# Nanobody edits against a Colwelliaceae phosphorelay protein

Target, a phosphorelay protein from Colwelliaceae: MVIKLSVDGATTVAEIQEFDQALIQGYLENLGVSVVERMLDLYIQQSAIYLQEIEQAIATESQDDWQERCHKMKGAAASVGLMNIHAFMADIEKSTLPWAEKDQLIEQVSELNVEAIERFKVWLAKVS

Starting nanobody, numbered sequentially along the chain: DVQLVESGGGLVQAGGSLRLSCAASGFTFSRRAMYWGRQAPGKGREWVSGIQRSGNKKAYASSVKGRFTISRDNAKNTLYLQMNNLKPEDTALYYCAQLIWVAGLGLFMYWGQGTQVTVSS

Here is the predicted structure of the unmutated complex.
Amino acid sequence: MVIKLSVDGATTVAEIQEFDQALIQGYLENLGVSVVERMLDLYIQQSAIYLQEIEQAIATESQDDWQERCHKMKGAAASVGLMNIHAFMADIEKSTLPWAEKDQLIEQVSELNVEAIERFKVWLAKVS
Amino acid sequence: DVQLVESGGGLVQAGGSLRLSCAASGFTFSRRAMYWGRQAPGKGREWVSGIQRSGNKKAYASSVKGRFTISRDNAKNTLYLQMNNLKPEDTALYYCAQLIWVAGLGLFMYWGQGTQVTVSS
Repeated sequence: MVIKLSVDGATTVAEIQEFDQALIQGYLENLGVSVVERMLDLYIQQSAIYLQEIEQAIATESQDDWQERCHKMKGAAASVGLMNIHAFMADIEKSTLPWAEKDQLIEQVSELNVEAIERFKVWLAKVS
Repeated sequence: DVQLVESGGGLVQAGGSLRLSCAASGFTFSRRAMYWGRQAPGKGREWVSGIQRSGNKKAYASSVKGRFTISRDNAKNTLYLQMNNLKPEDTALYYCAQLIWVAGLGLFMYWGQGTQVTVSS
């Protein structure tokens, strides 16, 4: 689905880049594809842990834990160049929405995370 | 293509009842929390009720608690609002809604077209 955005008082169709291509290209040039693949594997492990910890923060209704764990997930996504995951986490990290709302948003980011990881693998195969 | 289509509105006398429906498509309905909101003439939109994906946890605005019941049928991708003991102040355009995150927009409340409820005194 193409999302239309209004910028500067005019409706503009913007293509949102999912991957930080400059960052990842720098990794490929300096470290090689095998290292980038290992970075993705580490991200897969870390993001699963952080998402579980965010679910625990929801269960205990702890705003401090929610913010801390969302911040960690945000940083992990940025370090591997997953821009949509990073942006999602940034948008919700300091949210004071009801805990029921937060619960369903974490379901959404979990689904997006699975999709982003798969698209990263496909994209990496094409560019390396 | 996300679509939310409300129905079941109409004209009813005070004290009466209506049941609103919201047909959902274009997303995995059973995995999303859903909401009812309303907009009375000359007022902003207000949250009315919400329901968790399983249907086990429900919430209501204080103005409707005890009179309205939210429910869902995940097999039919349908959200419901049973409205009992209706009052003239319940007159509004009623919307079903879903809070989603959209790349480039951030958190975005996606609303249906709405169905008109008019309660006569």

All structures and outcomes here are computational predictions, judged at the binding interface rather than measured.

## R32F/W101G

Binder Arg32 rests against target Gln108 and forms a salt bridge with Glu111. Binder Trp101 lies against target Asn84, Ala87, Phe88, Asp91 and Leu112, hydrogen-bonding to Asp91 and, through its backbone, Gln108. Would R32F/W101G help or hurt the predicted interaction?

Result: Hurt, severely. No reliable complex emerges. Losing the charge, the ring or both could be responsible.

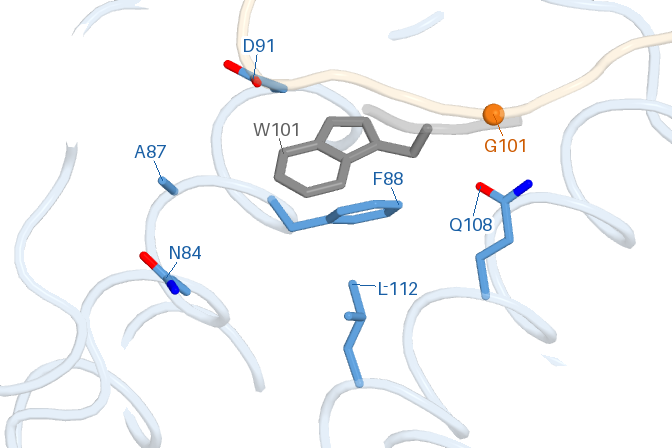
W101G (old side chain gray, new orange) with target residues in blue, including Phe88, Asp91 and Leu112. These views use one predicted model apiece and draw its polar contacts as dashes; the text follows the consensus of the predictions, so the two can differ.

## I100Q/L107D

Binder Ile100 grazes target Gln108, while binder Leu107 packs against target Ile92 and Leu105. True or false: I100Q/L107D weakens predicted binding.

Result: True, greatly. The mutant has no dependable placement, plausibly because aspartate brings charge to a hydrophobic patch, although the edits are not separated.

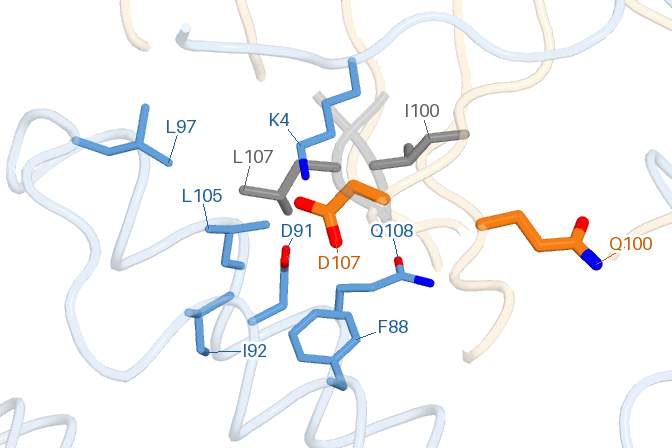
I100Q/L107D with target Ile92, Leu105 and Gln108.

## W101G/A103R

Binder Trp101 covers the patch around target Phe88, and binder Ala103 touches target Ile16. Is W101G/A103R expected to keep, gain or lose binding?

Result: Likely to lose much of it. The binding position becomes uncertain. Removing the ring is a probable cause, but the bulky arginine may contribute.

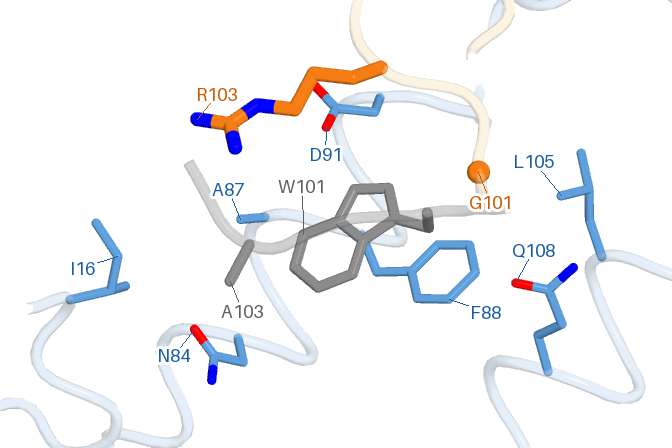
W101G/A103R laid onto the earlier design's pose, with target Ile16, Phe88 and Asp91.

## R53L/G106K

In the binder, CDR2 Arg53 forms a salt bridge with target Glu107, and CDR3 Gly106 skims target Asp91. Relative to the best design so far, is R53L/G106K predicted to bind more tightly or loosely?

Result: Far more loosely. No convincing arrangement appears. Leucine cannot keep the salt bridge, and lysine may not fit where glycine does.

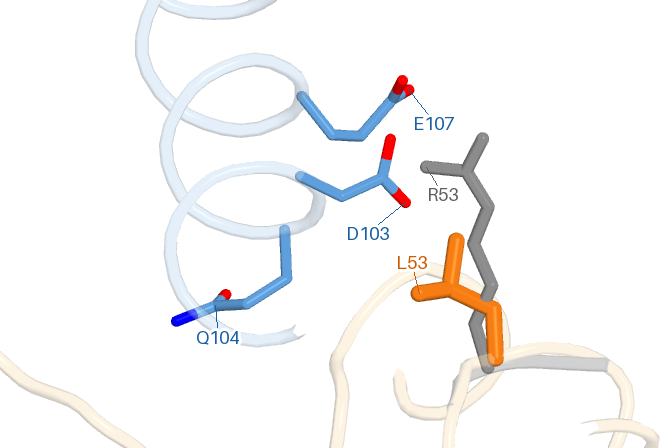
R53L laid onto the earlier design's pose, with target Asp103, Gln104 and Glu107.

## Y35W/L99E

Binder Tyr35 hydrogen-bonds to target Glu101. Binder Leu99 contacts target Leu105, its backbone bonding to Gln104 and Gln108. Does Y35W/L99E enhance modelled binding?

Result: No, it sharply reduces it. The mutant cannot be placed confidently. Glutamate may be repelled by target Glu101, while tryptophan lacks tyrosine's hydroxyl.

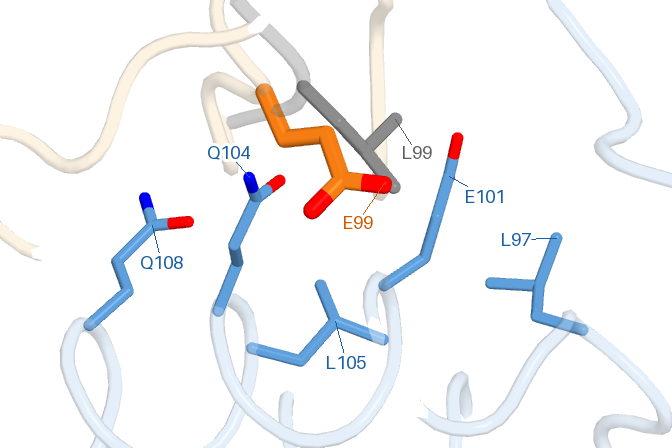
L99E with target Glu101, Gln104, Leu105 and Gln108.

## L99I/W101R

In the binder's CDR3, Leu99 meets target Leu105, and Trp101 meets target Phe88 and its neighbours. Would L99I/W101R help or hurt the predicted interaction?

Result: Hurt, badly. No trustworthy complex is found. Arginine probably substitutes poorly for a broad aromatic surface; isoleucine's share is unknown.

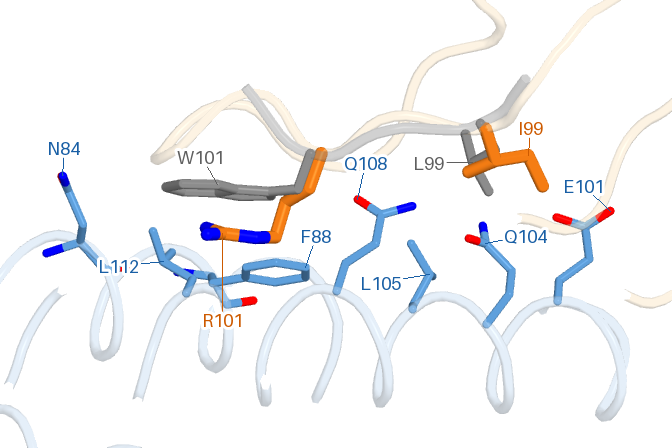
L99I/W101R laid onto the earlier design's pose, with target Phe88, Leu105 and Leu112.

## A33G

Binder Ala33, in CDR1, sits against Gln104 on a target helix. True or false: A33G weakens predicted binding.

Result: False, it strengthens it, and A33G is carried forward. Gly33 only brushes target Gln104 and Glu107, and the binder shifts. Its Met34 backbone now bonds to target Gln104, its Trp47 reaches target Ala100, and its Arg31 trades target Glu107 for Glu115, though some packing elsewhere is lost. Removing the methyl group may let the binder settle more comfortably against the helix.

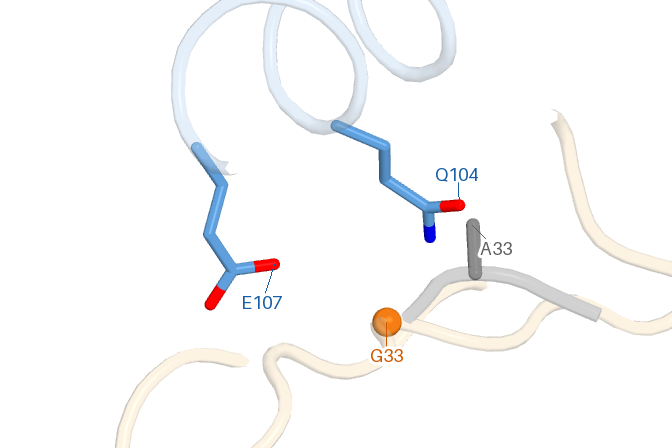
A33G with target Gln104 and Glu107.

## G33E/F108S

Binder Gly33 lightly touches target Gln104 and Glu107, while binder Phe108 rests on Val2 and Lys4 of a target strand. Is G33E/F108S expected to keep, gain or lose binding?

Result: Likely to lose heavily. The placement becomes unreliable. Glutamate may crowd an acidic helix, and serine offers the strand little packing surface.

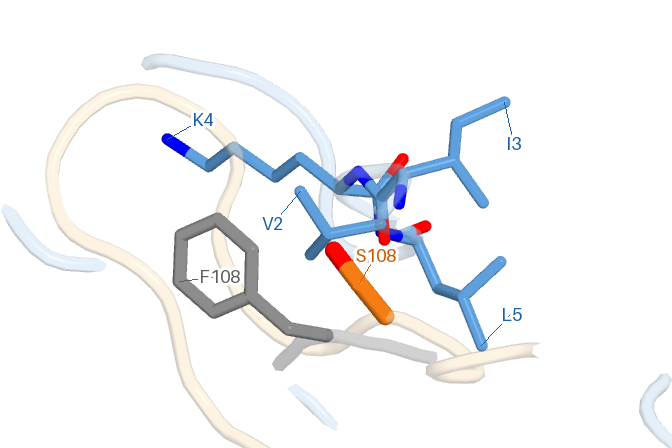
F108S laid onto the earlier design's pose, with target Val2, Ile3, Lys4 and Leu5.

## Q52F/L105S

Binder Gln52 now contacts target Glu107, and the backbone of binder Leu105 bonds to target Lys4. Is Q52F/L105S predicted to be a tighter or looser binder than the best design so far?

Result: Tighter, and both edits stay. Phe52 packs against target Asp103 and Gln104, while Ser105 keeps the backbone bond. Binder Trp47 and Ile51 gain hydrogen bonds to target Glu101 and Gln104 respectively, though binder Arg53 loses its backbone bond to target Glu107. The ring may cover the helix better, but neither edit is tested alone.

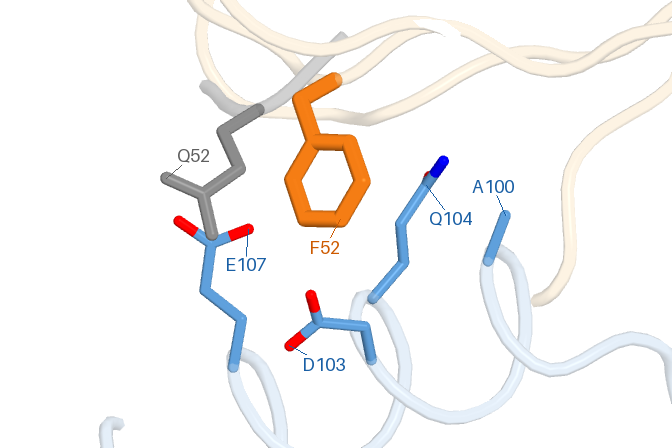
Q52F with target Ala100, Asp103, Gln104 and Glu107.

## W101M

Binder Trp101 still spans the helical patch containing target Phe88, Asp91 and Leu112. Does W101M enhance modelled binding?

Result: No, it reduces it drastically. This edit alone leaves no credible complex. Hydrophobicity seems insufficient without tryptophan's flat ring and hydrogen-bond donor.

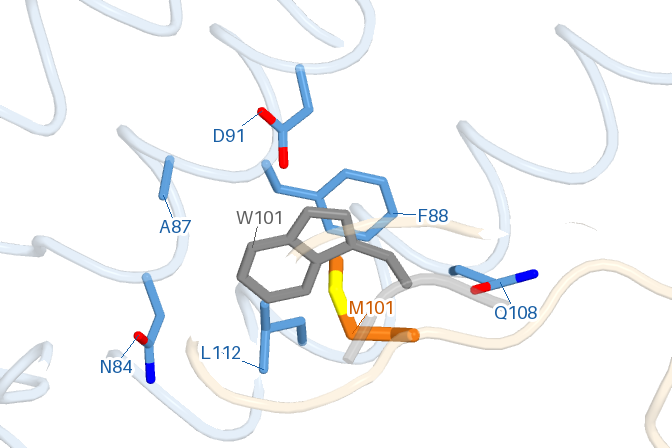
W101M laid onto the earlier design's pose, with target Phe88, Asp91 and Leu112.

## G33F/F52L

Binder Gly33 grazes target Gln104, and binder Phe52 lies on target Asp103 and Gln104. Would G33F/F52L help or hurt the predicted interaction?

Result: Hurt, substantially. Phe33 contacts target Ala100, Glu101 and Gln104, but Leu52 scarcely reaches the target. The binder shifts, losing some Trp47 packing and its Ile51 backbone bond. Bulk at position 33 may displace useful neighbours, and the smaller residue at 52 may add to the loss.

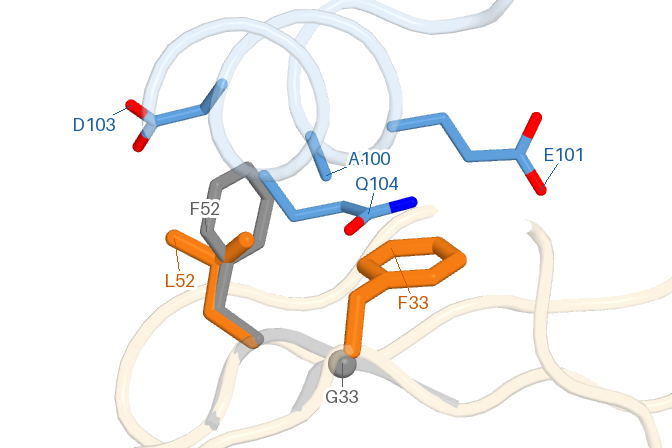
G33F/F52L, the old binder laid onto the new pose, with target Ala100, Glu101, Asp103 and Gln104.

## G104K

Binder Gly104, in CDR3, skims target Ala14 and Ile16. True or false: G104K weakens predicted binding.

Result: True. Lys104 packs against target Ile16, but the binder loses its Arg32 salt bridge, its Ile51 backbone bond and its Met109 packing against target Ile3. Accommodating lysine may disturb the wider fit.

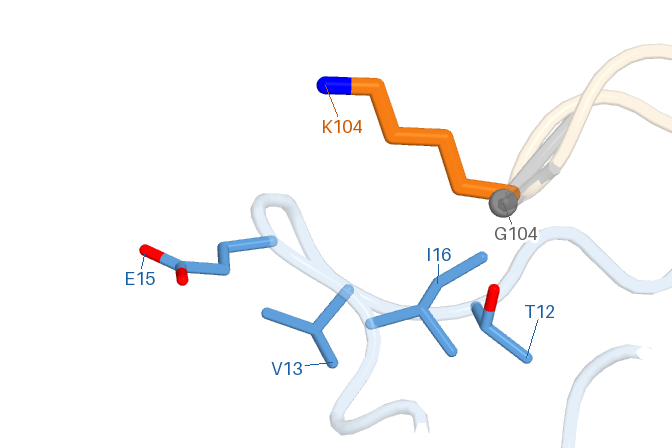
G104K with target Thr12, Val13, Glu15 and Ile16.

## W101G/F108Y

Binder Trp101 sits on the target's Phe88 patch, and binder Phe108 on target Val2 and Lys4. Is W101G/F108Y expected to keep, gain or lose binding?

Result: Likely to lose a great deal. No clear binding position emerges. Tryptophan's removal could suffice, so the tyrosine cannot be judged.

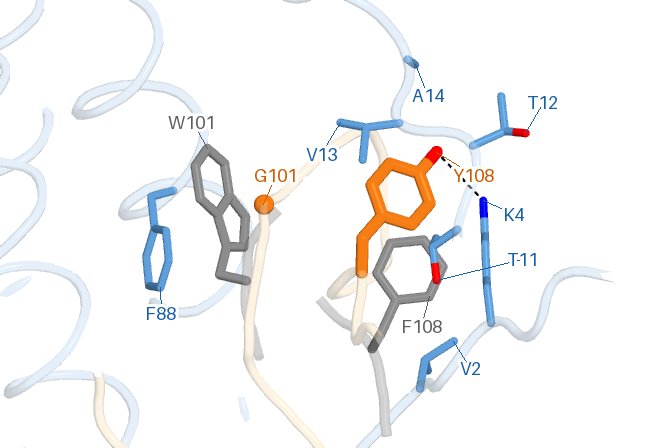
W101G/F108Y with target residues including Val2, Lys4 and Phe88.

## W101R

Binder Trp101 both packs against and hydrogen-bonds to target Asp91, beside Ala87 and Phe88. Is W101R predicted to bind more tightly or loosely than the best design so far?

Result: Much more loosely, with no reliable placement. Arginine could in principle pair with the aspartate, but apparently cannot replace the ring's packing.

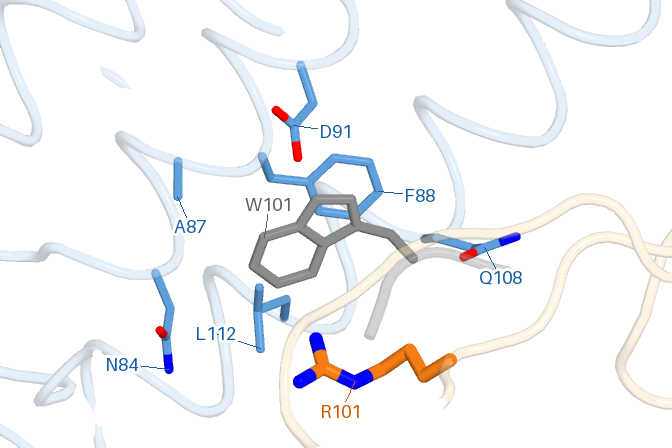
W101R laid onto the earlier design's pose, with target Ala87, Phe88 and Asp91.

## M34E/L99F

Binder Met34 brushes target Gln104. Binder Leu99 contacts target Glu101, its backbone bonding to Gln108. Does M34E/L99F enhance modelled binding?

Result: Yes, and both edits are kept. Glu34 makes no consistent target contact, while Phe99 retains leucine's contacts and adds target Leu5 and Leu97. Binder Phe52 gains target Ile58 and Trp99, although binder Arg32 and Arg53 lose salt bridges to target Glu111. Added hydrophobic packing may outweigh those losses, but the credit belongs to the pair.

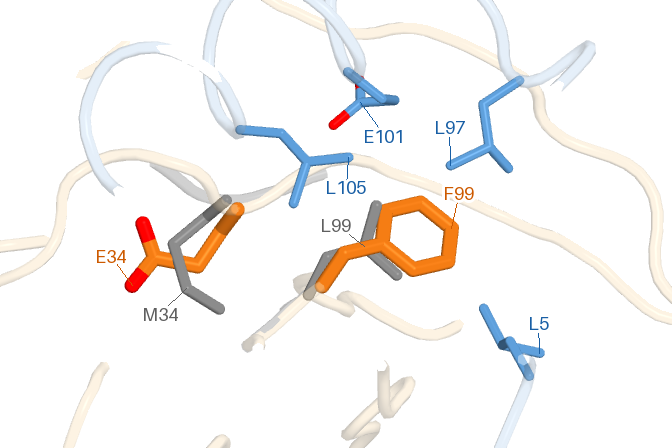
M34E/L99F with target Leu5, Leu97, Glu101 and Leu105.

## I100V

Binder Ile100 only just reaches target Gln108. Would I100V help or hurt the predicted interaction?

Result: Neither, really, and isoleucine stays. Valine makes the same glancing contact, suggesting that the extra carbon matters little.

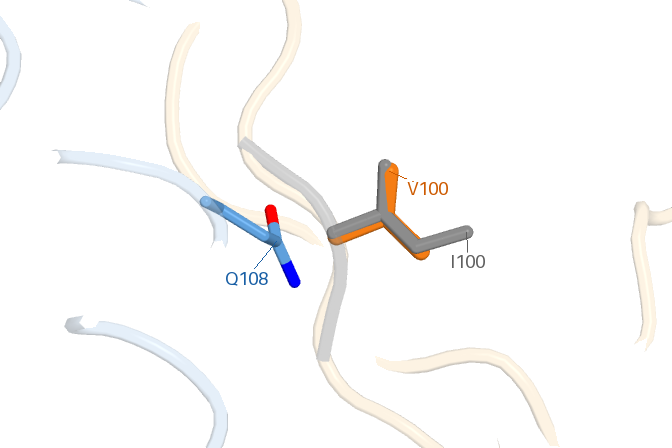
I100V with target Gln108.

## What this target wants from a binder

The best design overall carries A33G/M34E/Q52F/L99F/L105S and is predicted to bind far better than the start: DVQLVESGGGLVQAGGSLRLSCAASGFTFSRRGEYWGRQAPGKGREWVSGIFRSGNKKAYASSVKGRFTISRDNAKNTLYLQMNNLKPEDTALYYCAQFIWVAGSGLFMYWGQGTQVTVSS

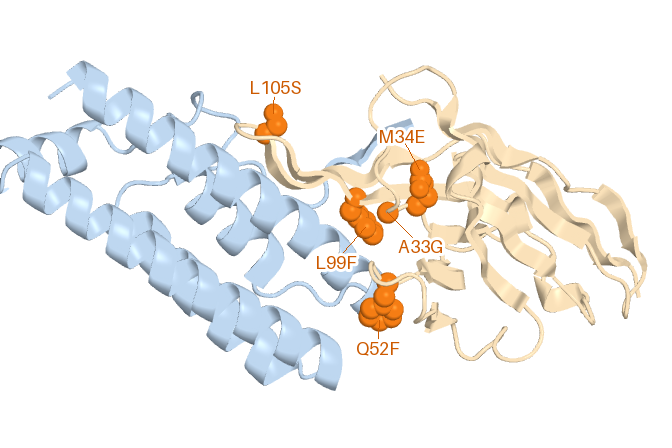
The final complex, target pale blue and binder pale orange, with side chains that differ from the start as orange spheres.

The predictions most clearly favor tryptophan at binder position 101, against target Phe88 and Asp91. Methionine or arginine alone is very costly, as is every pair containing glycine there.

They also favor glycine at binder position 33 and, on the evidence of paired edits, phenylalanine at 52 and 99. Positive side chains meet the target's acids in the final model: binder Arg31 pairs with target Glu111, binder Arg53 with target Glu55 and Asp103, and binder Lys57 with target Glu61. The binder's hydrophobic stretch from Leu107 to Trp111 follows the target's N-terminal strand, combining packing with backbone hydrogen bonds.

The predictions disfavor lysine at binder position 104 and, less certainly because the edits are paired, bulk at 33, acids at 99 or 107, and removal of Arg53 or Phe108. A new local contact can come at the expense of the surrounding fit.